Side-chain swaps in a minibinder against a DUF1255 family protein

The target was a DUF1255 family protein from Bacteroidota, possibly a single domain of it. Its binding site lay mostly on beta strands, with a few loop residues, and mixed nonpolar side chains with polar and basic ones.

Target sequence: MFKLRRYHGDRVQSLTYEQNGEAASVGIMSPGEYEFGAMEKETTTVCSGEIAVKVGNETEWKTYKKGETFVVPSHTNFKMKVTGMSTYFCKYGE

The starting design, a 69-residue helical minibinder: MLSEEERREMGEVLYAMLKTIGDDEDALRIIARGLFGVDESDEEAMQQQIARLRRLVPEYAEAFRELFQ

The predicted pose of the binder on its target:
Amino acid sequence: MFKLRRYHGDRVQSLTYEQNGEAASVGIMSPGEYEFGAMEKETTTVCSGEIAVKVGNETEWKTYKKGETFVVPSHTNFKMKVTGMSTYFCKYGE
Amino acid sequence: MLSEEERREMGEVLYAMLKTIGDDEDALRIIARGLFGVDESDEEAMQQQIARLRRLVPEYAEAFRELFQ
């Protein structure tokens, strides 16, 4: 079943679903800086645009572009910063 | 079952994503793999889903019924 999730108003919107028993989402981010928490490990691939990320207690932004993937461990907070409209695909779990 | 409003809202999000992606086939492949589970090695299936995604911009949320059931 698909669910629409909105974060920070409607600046981050995602369609979340299950595929073969695995949780996944696709989403779009408007320019801004956002903070999230990962309950399960999150593996995110940038589809278009650029997403800067700080995972956990990291102090440096790491920027990911189309086709690049970043991982947030389970039970870990992270920040995302985008300067243009960006899209992504995310898988959840180990 | 999703309500009509829920389907419309989900369609609008996917539409916004596809407008942002444009004709970028590399980006469309990532979305097709994510949404439809298409194996990257199955080029025929991949191209079918890319064509489907390209058509969604002019089409209504009805095209999402198969996806969001």

Every structure and binding outcome described here was computed, and none was measured. Each round applied swaps to the incumbent, the best binder up to that point.

Round 1 tried M10R/D24T/A27G. M10, in helix 1, lay against target F2, K3, L4 and L15, loop residue D24 formed a salt bridge with target K66, and A27, in helix 2, grazed target C47 and K66. The predicted effect was strongly negative. No reliable binding mode emerged, perhaps because a charge entered a largely nonpolar patch while a salt bridge was removed.

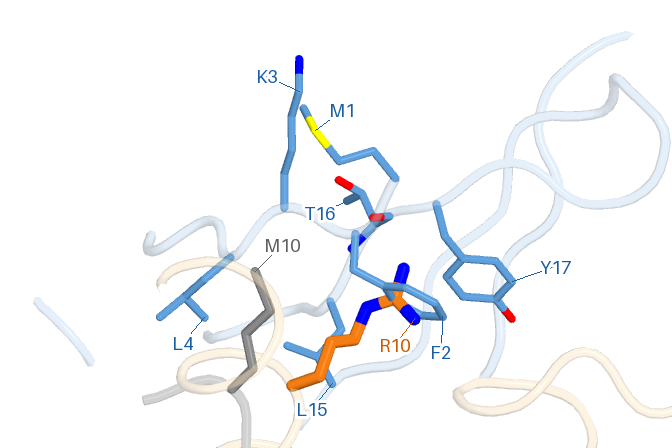
M10R overlaid on the earlier pose near target F2, L4 and L15, with the old side chain gray, the new one orange and target residues blue. Dashes in these pictures mark polar contacts in a single prediction; the description keeps to bonds found in a majority of the models.

Round 2 made M10Y/A16I/M17W, all in helix 1. Besides M10, this replaced A16, which brushed target I28, and M17, which covered target V26, G27, I28 and T87. The variant underperformed badly in silico. It could not be placed with confidence, and the larger side chains may have held the helix off the strands.

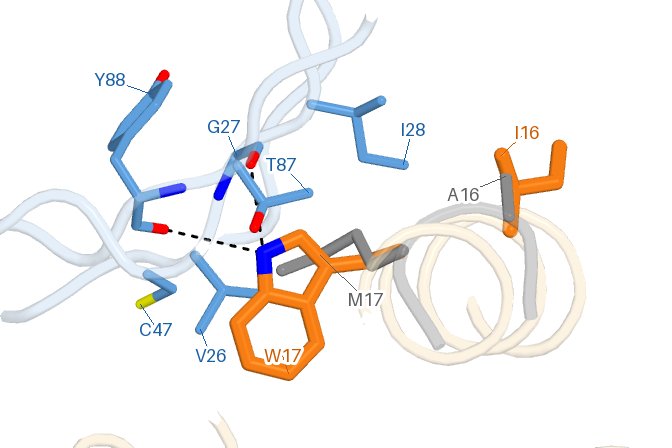
M17W and A16I beside target V26, G27, I28 and T87.

Round 3 combined D24Q/R33L/G34L. D24 paired with target K66, while in helix 2 R33 skimmed target Q19, T45 and F89 and the G34 backbone hydrogen-bonded to target Y17 and Q19. Predicted binding was far weaker. With no dependable complex to inspect, crowding at the former glycine and the lost charge were both plausible causes.

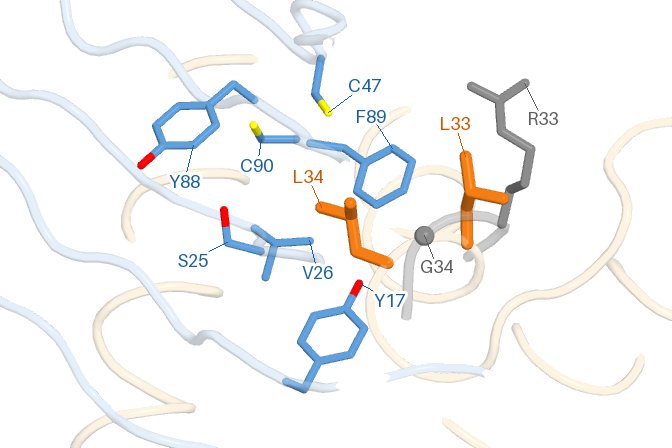
G34L and R33L overlaid on the earlier pose near target Y17, V26 and F89.

Round 4, I31L/G34M, changed that glycine along with I31, which rested on target V26 and C47 from helix 2. The pair was predicted to be very damaging. The binder found no clear position, possibly because methionine, like leucine, left position 34 too bulky for a close backbone approach.

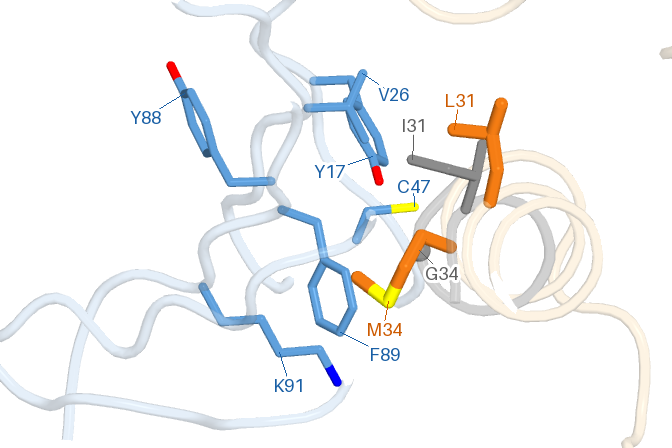
G34M and I31L beside target Y17, V26 and C47.

Round 5 tested A27L/R33L at two marginal contacts, A27 near target C47 and K66, and R33 near target Q19, T45 and F89. The predicted effect was large and negative. No trustworthy pose remained. Leucine may have been too big at 27, or a poor substitute for a charged residue at 33.

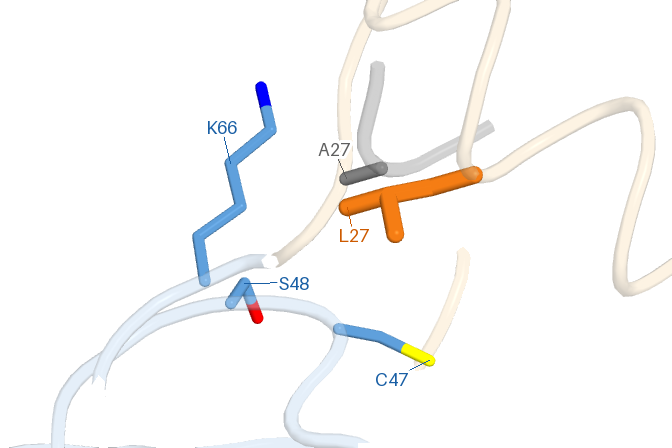
A27L beside target C47, S48 and K66.

Round 6 introduced E9K/I21N/R33V. Like R33, the two helix 1 residues made only light contact, E9 with target L4 and R6, and I21 with target S48 and T87. Predicted binding fell sharply. The complex was left uncertain, and repulsion between the new lysine and target R6 was one possible contributor.

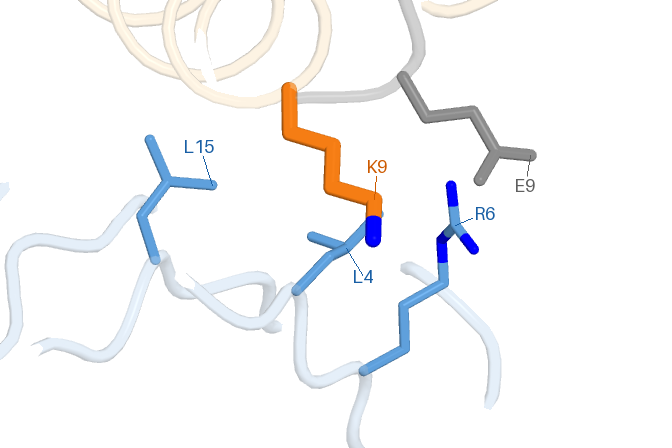
E9K overlaid on the earlier pose near target L4, R6 and L15.

Round 7 tried D26Q/A27F in helix 2, where D26 formed another salt bridge with target K66 and A27 sat close by. This variant underperformed by a wide margin in silico. It had no convincing pose, consistent with a lost charge pair, limited room at 27, or both.

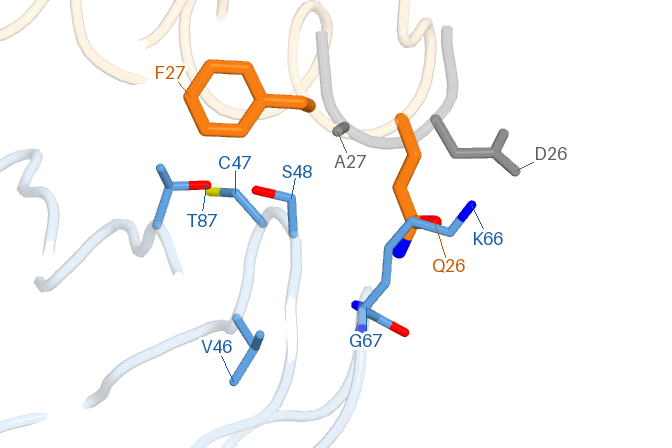
A27F and D26Q overlaid on the earlier pose near target C47, S48 and K66.

Round 8 made the single swap A32V at a helix 2 position with no lasting target contact. It was predicted to be advantageous and entered the incumbent. Valine also stayed off the target, and binder L35 lost its contact with target V26, so the contacts did not explain the gain.

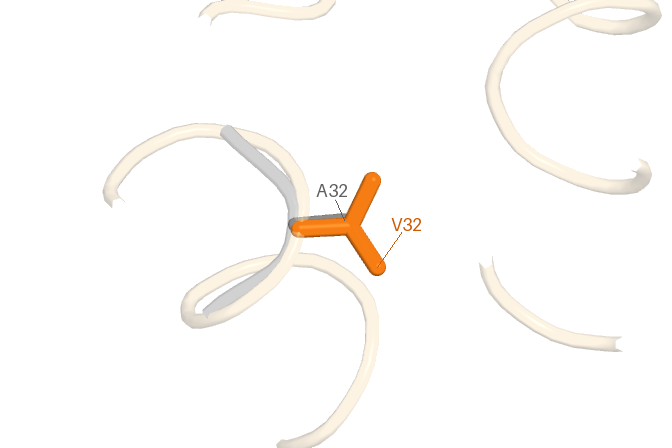
A32V, with no target residue near enough to draw.

Round 9 tested M17S, shortening the side chain that spanned target V26, G27, I28 and T87. Predicted binding was much weaker. This swap alone left no reliable pose, suggesting that methionine supplied a nonpolar anchor that small, polar serine could not.

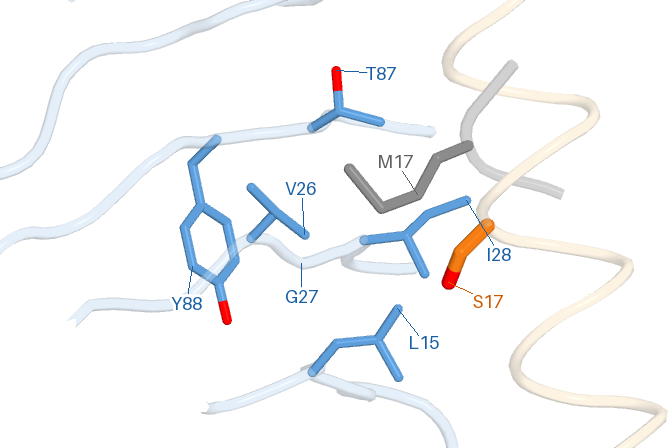
M17S overlaid on the earlier pose near target V26, G27, I28 and T87.

Round 10 combined V13M/R33H/L35V. V13, in helix 1, touched target Q13 and L15, and R33 grazed target Q19. L35, in helix 2, met target F2 and Y17 and made a backbone hydrogen bond to target Q19. The set was predicted to be highly damaging. M13 additionally reached target L4, S14, G27 and I28, and H33 still grazed target Q19, but V35 kept only target F2, and binder M10 lost target K3 and L4. Those losses probably outweighed the wider reach at 13.

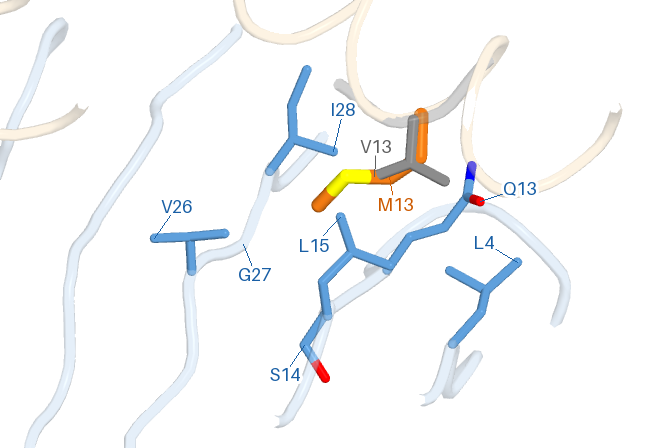
V13M beside target L4, Q13, L15 and I28.

Round 11 tried I31L/Y60S. I31 now leaned on target C47, while loop residue Y60 had no persistent target contact. The variant outperformed the incumbent in silico and replaced it. L31 settled against target V26, and S60 stayed out of the interface. Leucine may have fitted better, though neither swap was isolated. The result also pointed to G34M as the likelier problem in round 4.

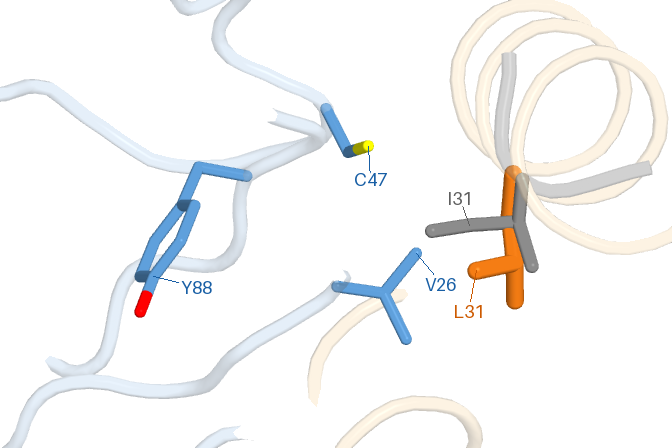
I31L beside target V26, C47 and Y88.

Round 12 made E9I/I30L/F36Y. By then E9 touched target L4 and formed a salt bridge with target R6. In helix 2, I30 met target C47 and F36 brushed target Q19. The predicted effect was severely negative. I9 contacted target L4 and R6 without a charge, L30 spread to target K66 and G67, and Y36 remained marginal. Binder D26 also lost its bridge to target K66, so added packing apparently did not make up for the missing charge pairs.

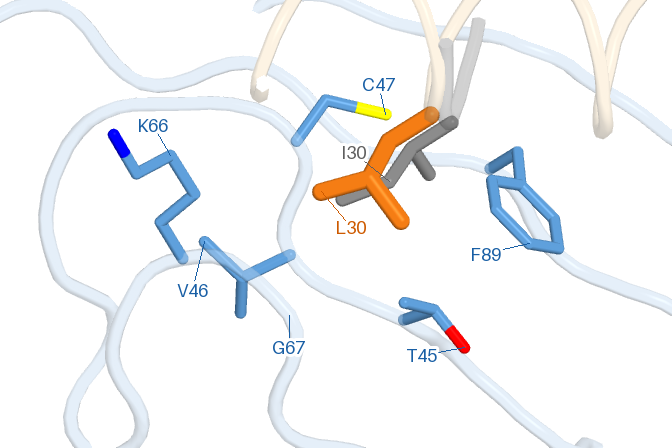
I30L beside target C47, K66 and G67.

Round 13, V57A/P58R/R65E, altered residues in helices 3 and 4 that had no steady hold on the target. Predicted binding was stronger, and all three swaps were kept. The new residues also lay outside the interface, but binder L14 gained contact with target L15, perhaps through a small adjustment of the fold.

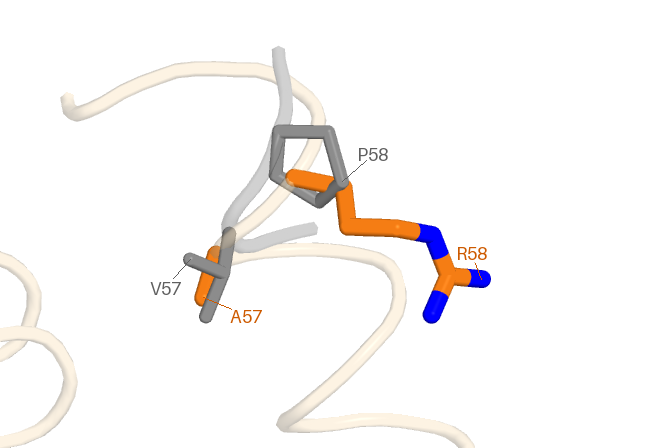
V57A and P58R, with no target residue near enough to draw.

Round 14 tested L31H/F36L, replacing the leucine on target V26 and the phenylalanine near target Q19. The variant underperformed heavily in silico. Its placement was uncertain, possibly because polar histidine suited the nonpolar surface around target V26 poorly.

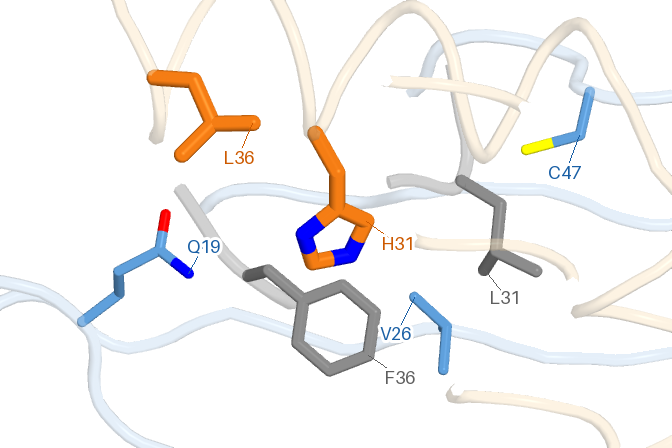
L31H and F36L overlaid on the earlier pose near target Q19, V26 and C47.

Round 15 introduced D26W/F68M. D26 paired with target K66, and F68, in the binder's tail, lay on target F2 and L15. Predicted binding dropped steeply. No credible complex formed, which could reflect the missing charge, the bulk of tryptophan or the loss of aromatic packing at 68.

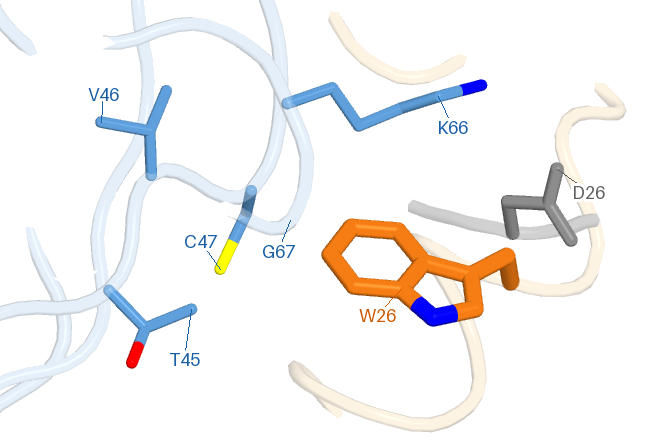
D26W beside target C47, K66 and G67.

Round 16 combined I21T/D24Q/L31F. I21 skimmed target S48 and T87, D24 bridged to target K66, and L31 touched target V26. The combination was predicted to be very damaging. T21 and Q24 hydrogen-bonded to target T87 and K66 respectively, and F31 covered target V26 and C47. Along helix 1, E9 lost target L4, V13 traded target L15 for L4, and M17 traded target T87 for S14 and L15. The new bonds probably could not offset this shift and the lost salt bridge.

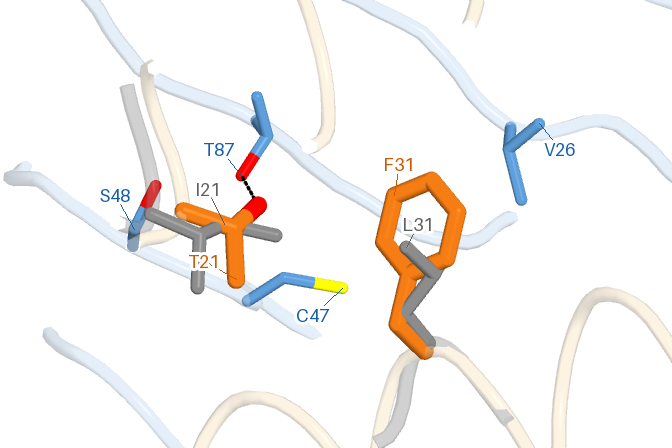
L31F and I21T beside target V26, C47, S48 and T87.

Round 17 made D26Q alone, neutralizing one of the aspartates paired with target K66. The predicted effect was negative. Glutamine still touched the lysine but formed no salt bridge, suggesting that the charge itself mattered.

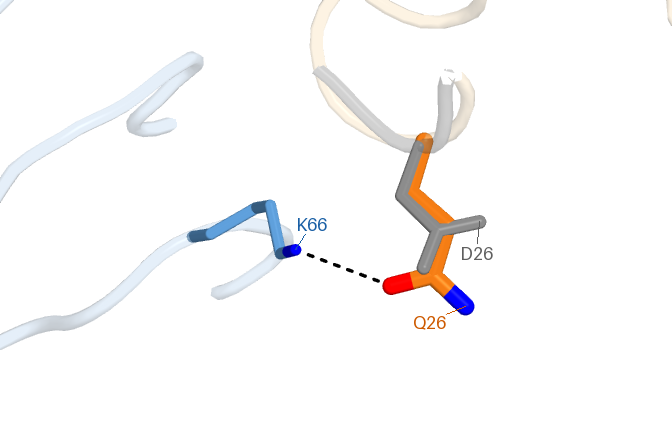
D26Q beside target K66.

Round 18 tried I30F/L31P, where I30 lay on target T45 and C47, and L31 on target V26. Predicted binding was far weaker. No pose could be trusted. Proline likely disrupted helix 2, and phenylalanine may have crowded the strands.

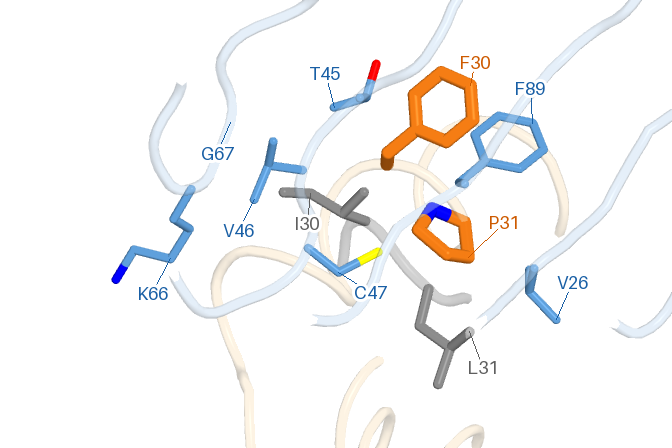
I30F and L31P overlaid on the earlier pose near target V26, T45 and C47.

The best design was the incumbent from round 13, carrying I31L/A32V/V57A/P58R/Y60S/R65E. It far outperformed the starting design in silico, and its interface was predicted with confidence.

Final sequence: MLSEEERREMGEVLYAMLKTIGDDEDALRILVRGLFGVDESDEEAMQQQIARLRRLARESAEAFEELFQ

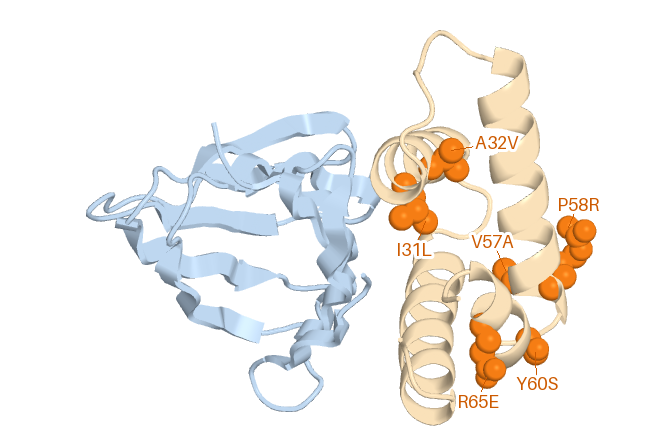
The final complex, with the target pale blue, the binder pale orange and side chains changed from the start as orange spheres.

Overall, the predictions favored a nonpolar binder face supported by acidic residues. On helix 1, M10, V13 and L14 gathered around target L15, joined by F68 from the tail, while M17 spanned target V26 to I28 and T87, and T20 met target M85 and T87. Helix 2 did best with aliphatic I30, L31 and L35, and with glycine at 34, whose backbone bonded to target Y17 and Q19. Binder E9 paired with target R6, and binder D24 and D26 with target K66.

Single swaps gave the clearest support for a long nonpolar side chain at 17, a negative charge at 26 and valine at 32. Combined swaps argued, less directly, against bulk at 27 and 34, arginine or tyrosine at 10, a shorter side chain at 35, ring-bearing residues at 31 and removal of the other interface acids. The predicted gains came from keeping the contact face nearly intact and changing positions outside it.